Scientist: Which surface of the target does this antibody Fv cover?

Colleague: It covers a short strand near the N-terminus, and nearby loops, of a DapH/DapD/GlmU-related protein from Chthonomonas calidirosea. All structures and outcomes here come from comparing computed predictions, not from measurements.

Scientist: The target sequence is: MGSPYYIEIGDDVMIGAGAKIIAKPDRGLRIGNGAQIGANAVVTRDVADDETVVGVPARPLKTKSAHNEPTS

The starting design is: VH: QVQLQESGPGLVKPSETLSLTCTVSGGSISSYQWSWIRQPPGKGLEWIGYINDIRITDYNPSLKSRVTISVDTAKNQFSLNLNSVTAADTAVYYCARHGIDIERKIVSLGGMDVWGQGTPVTVSS VL: DIVMTQSPLSLPVTPGEPASMSCRSSQSLLIRFGVSMLDWYLQKPGQSPQLLIYLASKRASGVSDRFSGSGSGTNFTLKISRVEAEDVGVYYCMQVFSSTFTFGPGTKVDIK

Computed backbone of the complex, before any changes:
């Protein structure tokens, strides 16, 4: 769980096993709609809508073009 | 139902270290934030510090140089060490759990919803 | 450091009547989500404190709906709609806005 002071979680969020979310005491933290949090990531700042973050501290995966490839 | 019980010596000599343990029963220490609070005789409540489930601590600035809070997951306990005590450290000491509130899409601190009964500590020679 | 103040320090009450008390902080406890990070606790004589209100206005589980919290930012109020004899004790507010928490000095509620 981490430090949950105040966390707002959007729709369709995926949180990987072992991930930790550390909200800032004086402002809280938002995880945007469709965000994906990698396993064992440590989230210390907001995650944008549809963003994938990984690592310690969690940072966005590079390259949006890989996620924008059409699949229909 | 979670229950908390403070334990430790009721009398401590000046300049020594006050060591208290809070034993958690009916629940796991690994999922919450835990605080120590004290109350000098006839006075108000003073927050000492907390430790959370990922071992992050923070302490009352007036006590920070003398305080350590730690957790023993295997024993389901958390502890307070207060170094170099004086008569001003005489108080009833409480341990408490910070609740977690989950409502719709919000996860937040829910206040200190479970308290121990308190243990009196006197600092005297 | 955030300084918390409470008024009145002593509040004589009559059973059956409403009662009200205030808590102020030296800086805003409001976070960007529109909530204020403030708790209220009651310590009855000879007992451990008990949580009444968190997030300024949310009642804790098992707390009578006679208790309500209101206010935002720097000014907060706890109200008892109809006082009962068991409400005697000291009421503390506490800020949980910063990483280091601070209690107010307390309001002592006694029967007149």
């Amino acid at each position: 769980m981490g430090s949950p002071y105040y966390i707002e979680i959007g729709d369709d969020v995926m949180i990987g096993a072992g991930a930790k979310i550390i909200a800032k005491p004086d402002r809280g933290l938002r995880i945007g709609n469709g965000a994906q949090i990698g396993a064992n990531a440590v989230v210390t700042r907001d995650v944008a809508d549809d963003e994938t973050v990984v690592g310690v501290p969690a940072r966005p995966l590079k390259t949006k073009s890989a996620h924008n490839e059409p699949t229909s | 139902q979670v229950q908390l019980q403070e334990s430790g010596p009721g009398l401590v000599k000046p300049s020594e270290t006050l060591s208290l343990t809070c034993t958690v029963s009916g629940g796991s220490i690994s999922s919450y934030q835990w605080s120590w609070i004290r109350q000098p005789p006839g006075k108000g409540l003073e927050w000492i510090g907390y430790i959370n489930d990922i071992r992050i601590t923070d302490y009352n600035p007036s006590l920070k140089s003398r305080v350590t809070i730690s957790v023993d997951t295997a024993k389901n306990q958390f502890s307070l060490n207060l170094n170099s005590v004086t008569a001003a450290d005489t108080a009833v000491y409480y341990c408490a759990r910070h609740g977690i509130d989950i409502e719709r899409k919000i996860v937040s601190l829910g206040g200190m919803d479970v308290w121990g009964q308190g243990t009196p500590v006197t600092v005297s020679s | 450091d955030i300084v918390m103040t409470q008024s009145p320090l002593s509040l004589p009450v009559t059973p059956g009547e409403p009662a009200s008390m205030s808590c102020r902080s030296s800086q805003s406890l409001l976070i960007r989500f529109g909530v204020s990070m403030l708790d209220w606790y009651l310590q009855k004589p000879g007992q451990s404190p008990q949580l009444l209100i968190y997030l300024a206005s949310k009642r804790a589980s098992g707390v009578s709906d006679r208790f309500s919290g209101s206010g935002s930012g720097t000014n907060f109020t706890l109200k008892i709609s109809r006082v009962e004899a068991e409400d005697v004790g000291v009421y503390y507010c506490m800020q949980v806005f910063s990483s280091t928490f601070t209690f107010g000095p307390g309001t002592k509620v006694d029967i007149k």

Colleague: Numbering runs sequentially along each chain. Binder residues carry VH or VL, and all others are the target's.

Scientist: The first trial is VH D53Y/VL S98T. VH Asp53 hydrogen-bonds to the backbone of Met1 and Gly2, while VL Ser98 grazes Tyr5 and Pro25. Is the variant predicted to bind more poorly than the start?

Colleague: No, more strongly, and it becomes the current lead. The pose shifts: VH Tyr53 lies against Lys20 and Ile22, VL Thr98 skims Tyr5, VH Gln33 hydrogen-bonds to Tyr5, and VH Ile56 and VH Asp58 reach Pro25. The new seating may explain the gain, but neither mutation can take sole credit.

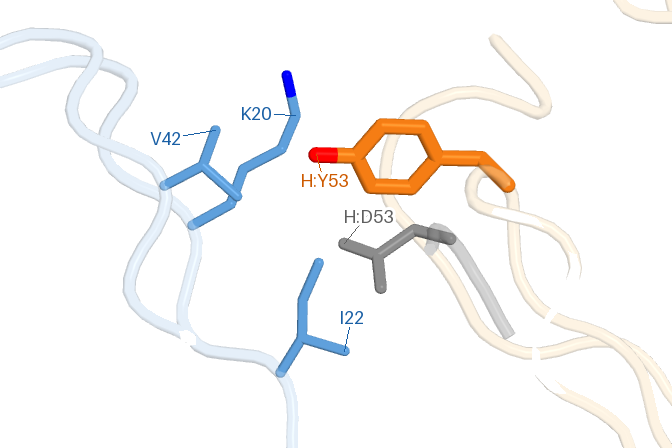
VH D53Y, with the old binder overlaid on the new pose, shows the old side chain in gray, the new in orange, and target Lys20, Ile22 and Val42 in blue. Throughout, dashed lines are the polar contacts of just the one model drawn; the text follows the consensus of the predictions, so the two can differ.

Scientist: VH Leu109 contacts Tyr5, Tyr6 and Ile7. Would VH L109F lose grip?

Colleague: Yes, its predicted grip loosens greatly. Phenylalanine keeps Tyr5 and Ile7 but loses Tyr6, suggesting that a flat ring fits here less well than branched leucine.

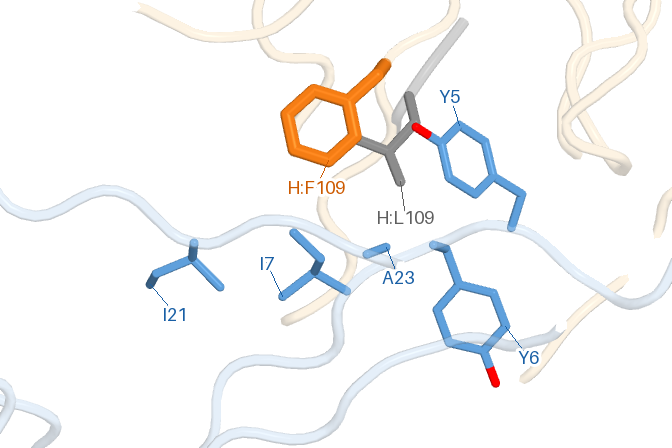
VH L109F is shown with target Tyr5, Tyr6 and Ile7.

Scientist: VL Phe101 rests against Tyr5. Up, down or flat: how does VL F101I affect binding?

Colleague: Sharply down in the prediction, with no reliable pose to inspect. Tyr5 may need the broad aromatic face that isoleucine lacks.

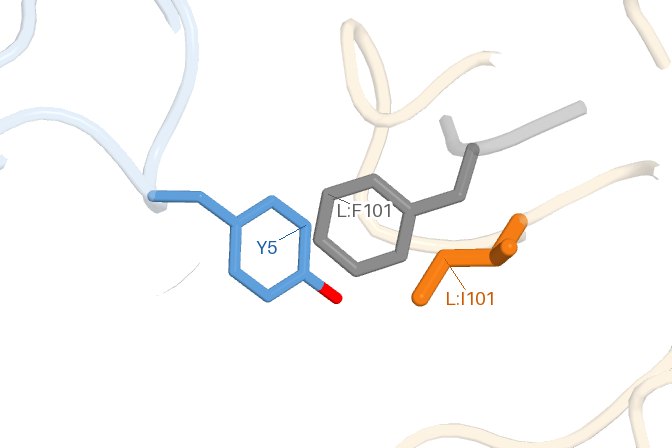
VL F101I is shown with target Tyr5.

Scientist: VH Ile102 touches Ile9 and Ile15. Is VH I102L likely to hurt the interaction?

Colleague: No, it is predicted to help, and it joins the current lead. Leucine keeps both contacts and adds Ile21. Branching farther from the backbone probably suits this hydrophobic patch.

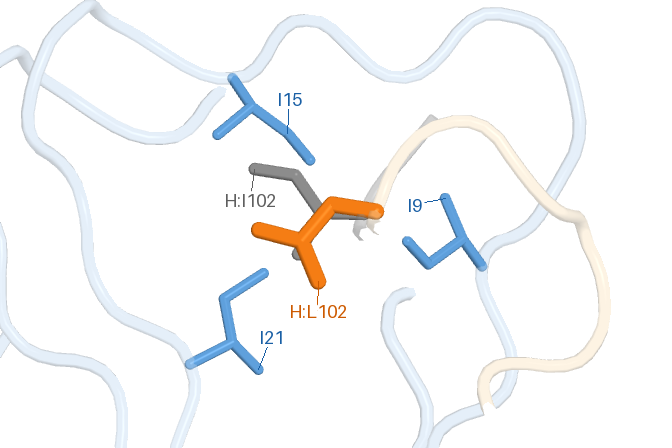
VH I102L is shown with target Ile9, Ile15 and Ile21.

Scientist: VH L102R replaces that leucine on the isoleucine patch. Does it bind more poorly than the current lead?

Colleague: Yes, predicted binding is far poorer. Arginine finds no stable contact, the pose shifts, and VH Gln33 loses its bond to Tyr5. A charged group is probably unwelcome among these nonpolar side chains.

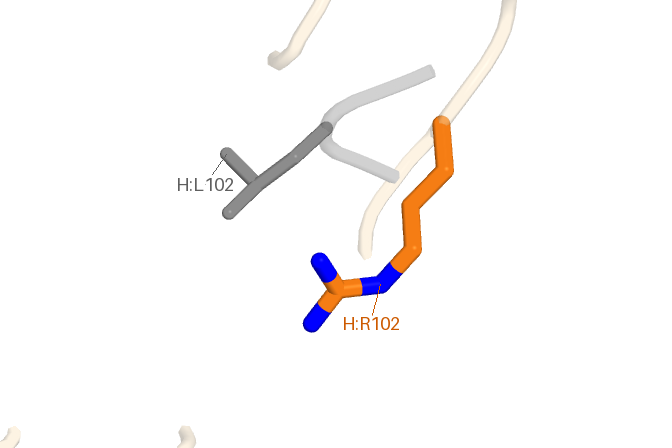
VH L102R is shown with the old binder overlaid on the new pose and no target residue near enough to draw.

Scientist: VH Ser30 only brushes Lys20. Would VH S30D loosen the grip?

Colleague: No, the modelled grip stays about the same, and the mutation isn't kept. Aspartate also just brushes Lys20, so the opposite charges apparently make no useful pair.

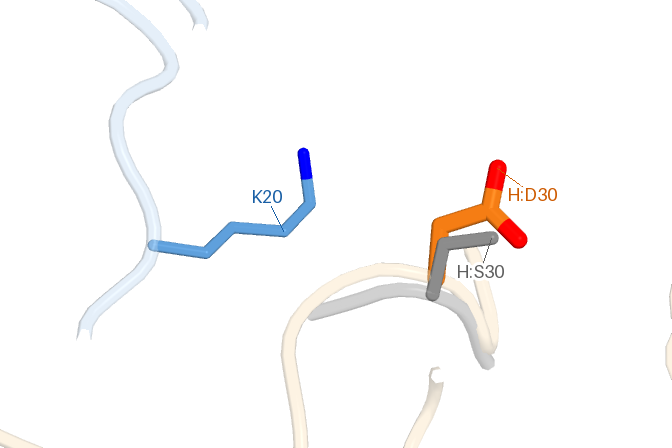
VH S30D is shown with target Lys20.

Scientist: VH Ser31 grazes Lys20, and VH Gln33 hydrogen-bonds to Tyr5. Up, down or flat for VH S31L/Q33F?

Colleague: Far down, as computed. In a shifted pose, VH Leu31 skims Met1 and VH Phe33 meets Ser3 and Tyr5, while VH Ile56 and VH Asp58 leave Pro25. Losing the hydrogen bond may matter, but this trial cannot separate the mutations.

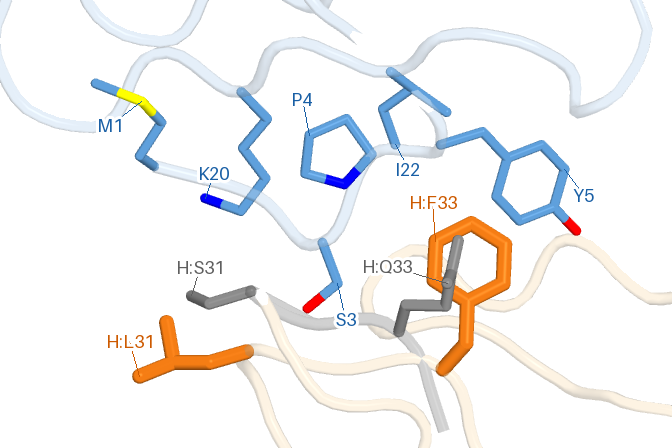
VH S31L/Q33F is shown with target Met1, Ser3, Tyr5 and Lys20.

Scientist: VH Ile106 lies against Tyr6 and Glu8. Is VH I106S likely to hurt?

Colleague: Yes, it is predicted to hurt badly. Serine retains only Tyr6, and the binder shifts, giving up contacts with Tyr5 and Pro25. Isoleucine's bulk probably steadies it on the strand.

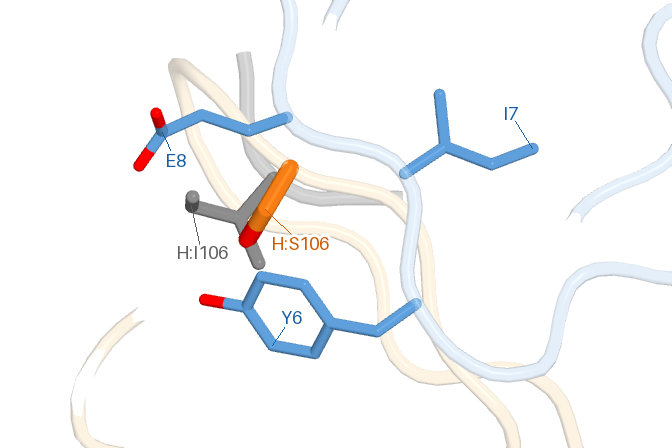
VH I106S is shown with target Tyr6, Ile7 and Glu8.

Scientist: VH Q33F alone replaces the glutamine bonded to Tyr5. Is binding poorer than in the current lead?

Colleague: Yes, much poorer by prediction, and no trustworthy pose emerges. This mutation is damaging by itself, plausibly because phenylalanine adds bulk and cannot replace the amide's hydrogen bond.

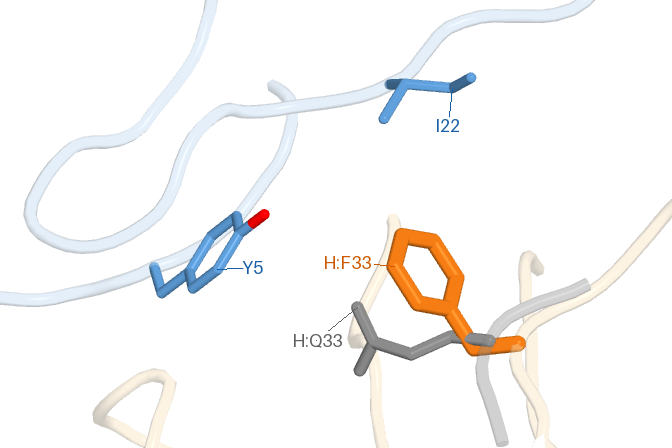
VH Q33F is shown with target Tyr5 and Ile22.

Scientist: VH Val107 makes a backbone hydrogen bond with Ile7 and touches Ile7 and Ile9. Would VH V107I lose grip?

Colleague: Yes, its predicted grip loosens. Isoleucine preserves those contacts, but VH Leu102 loses Ile9 and Ile21. The extra carbon may crowd that neighbor off its patch.

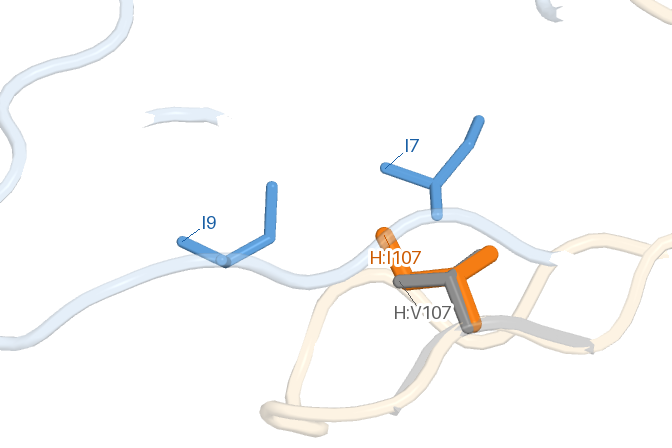
VH V107I is shown with target Ile7 and Ile9.

Scientist: VL Ile31 sits against Pro4 and Tyr6. Does VL I31T send binding up, down or leave it flat?

Colleague: Steeply down, in the prediction. The pose is too uncertain to read, though smaller, more polar threonine presumably covers those rings less well.

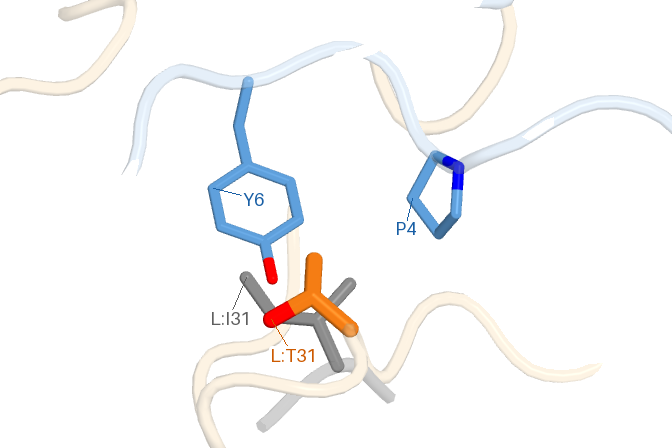
VL I31T is overlaid on the earlier pose with target Pro4 and Tyr6.

Scientist: VH Leu109 contacts Tyr5 through Ile7. VL Ser99 touches Tyr5, Pro25 and Asp26, hydrogen-bonding to the last. Is VH L109M/VL S99G likely to hurt?

Colleague: Yes, the expected loss is large. Methionine misses Tyr6, as phenylalanine does, while glycine loses the Asp26 bonds and only skims Tyr5 and Pro25. Either mutation, or both, could be responsible.

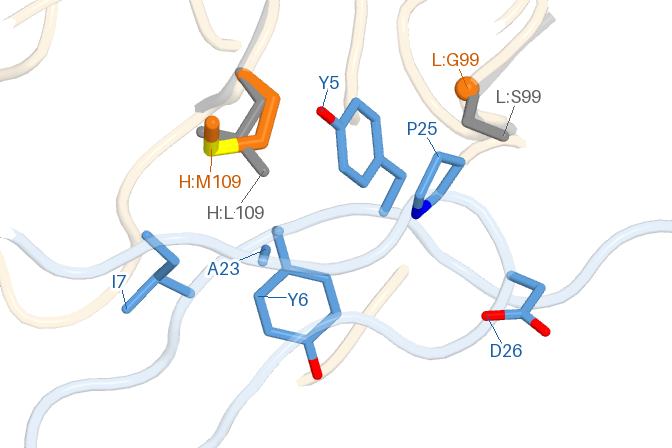
VH L109M/VL S99G is shown with target Tyr5, Tyr6, Ile7, Pro25 and Asp26.

Scientist: VH Tyr53 leans on Lys20 and Ile22. Does VH Y53P bind more poorly than the current lead?

Colleague: No, it is predicted to bind more strongly, and it is carried forward. Proline keeps only Ile22, so contacts don't explain the gain. Its constrained backbone might favor the loop's bound shape.

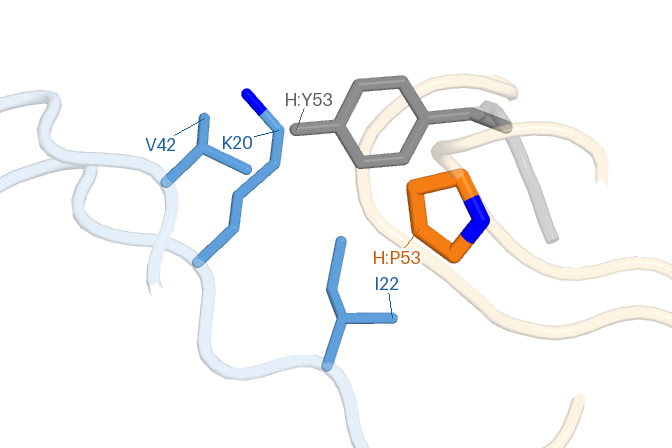
VH Y53P is shown with target Lys20, Ile22 and Val42.

Scientist: VH Gln33 touches and hydrogen-bonds to Tyr5, while VH Asp58 meets Pro25 near the similarly charged Asp26. Would VH Q33M/D58F lose grip?

Colleague: Yes, the computed grip weakens greatly. VH Phe58 keeps Pro25 and removes the like charge, but VH Met33 has no consistent contact. Losing the Tyr5 bond again seems a likely cause, though neither mutation is isolated.

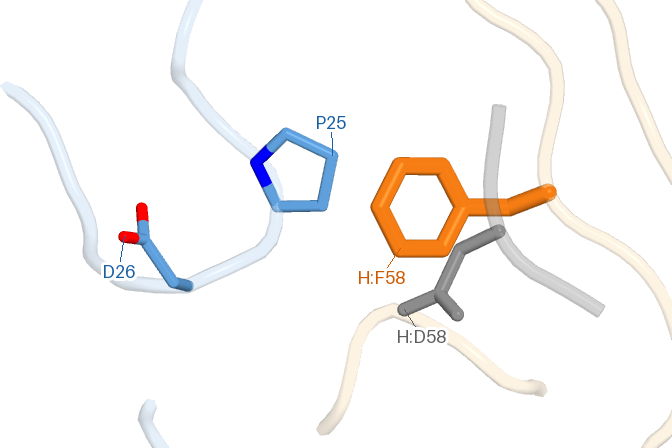
VH D58F is shown with target Pro25 and Asp26.

Scientist: VH Ile54 contacts Ile22. Up, down or flat for VH I54L?

Colleague: About flat, as predicted, so the current lead stands. Leucine keeps Ile22 and adds Val42, suggesting that either nonpolar shape serves and that an added contact need not help.

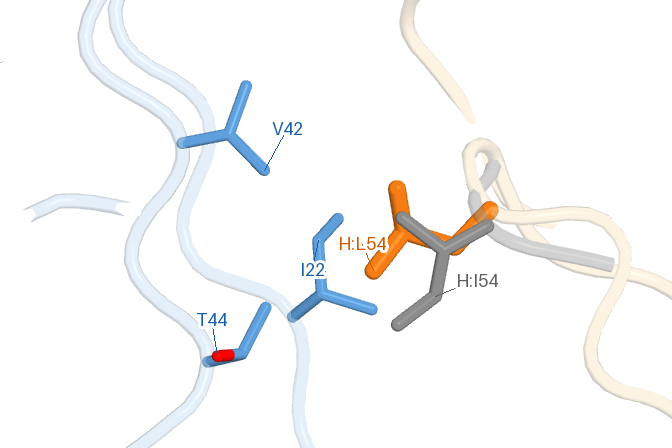
VH I54L is shown with target Ile22, Val42 and Thr44.

Scientist: With VH Ile54 on Ile22, and VH Asp58 on Pro25 near Asp26, is VH I54R/D58E likely to hurt?

Colleague: Yes, it is predicted to hurt severely, leaving no dependable pose. Arginine may suit Ile22 poorly, or longer glutamate may bring its charge nearer Asp26, but their effects can't be separated.

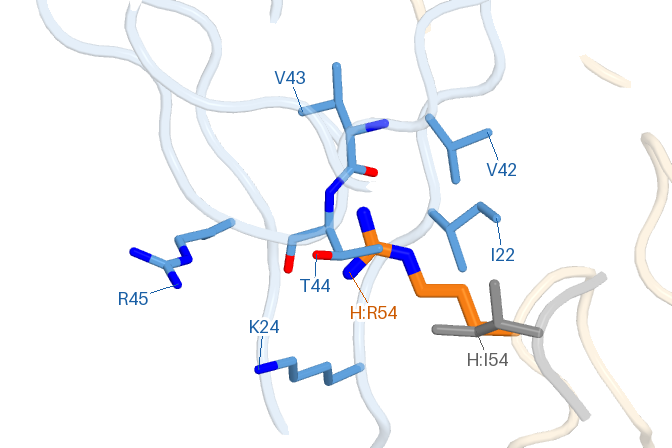
VH I54R is overlaid on the earlier pose with target residues including Ile22, Lys24, Val42 and Arg45.

Scientist: Which design comes out best overall?

Colleague: The one carrying VH D53P/I102L and VL S98T relative to the start. It is predicted to bind far better than the starting design, with a confidently modelled interface.

Its sequence is: VH: QVQLQESGPGLVKPSETLSLTCTVSGGSISSYQWSWIRQPPGKGLEWIGYINPIRITDYNPSLKSRVTISVDTAKNQFSLNLNSVTAADTAVYYCARHGIDLERKIVSLGGMDVWGQGTPVTVSS VL: DIVMTQSPLSLPVTPGEPASMSCRSSQSLLIRFGVSMLDWYLQKPGQSPQLLIYLASKRASGVSDRFSGSGSGTNFTLKISRVEAEDVGVYYCMQVFTSTFTFGPGTKVDIK

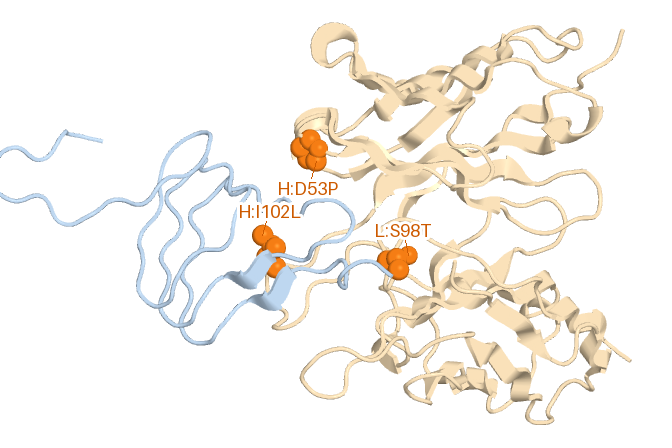
The whole final complex has the target in pale blue, the binder in pale orange, and side chains that differ from the start as orange spheres.

Scientist: What does this target want from a binder?

Colleague: The predictions favor surrounding Tyr5 with both polar and nonpolar partners: hydrogen bonds from VH Gln33 and VH Tyr50, an aromatic ring at VL Phe101, and branched VH Leu109. Beside it, Tyr6 is best served by the hydrophobic bulk of VH Ile106 and VL Ile31.

Along the strand, VH Lys105 and VH Val107 pair their backbones with Ile9 and Ile7, with compact valine preferred over isoleucine, and VH Leu102 covers Ile9 and Ile15. On the loops, the favored design places VH Pro53 and an aliphatic residue at VH 54 against Ile22, and keeps VL Ser99 hydrogen-bonded to Asp26, though that serine's contribution is never isolated.

The predictions argue against arginine on the isoleucine patch, phenylalanine at VH 33 or VH 109, removing the ring at VL 101, and small polar replacements for the isoleucines around Tyr6.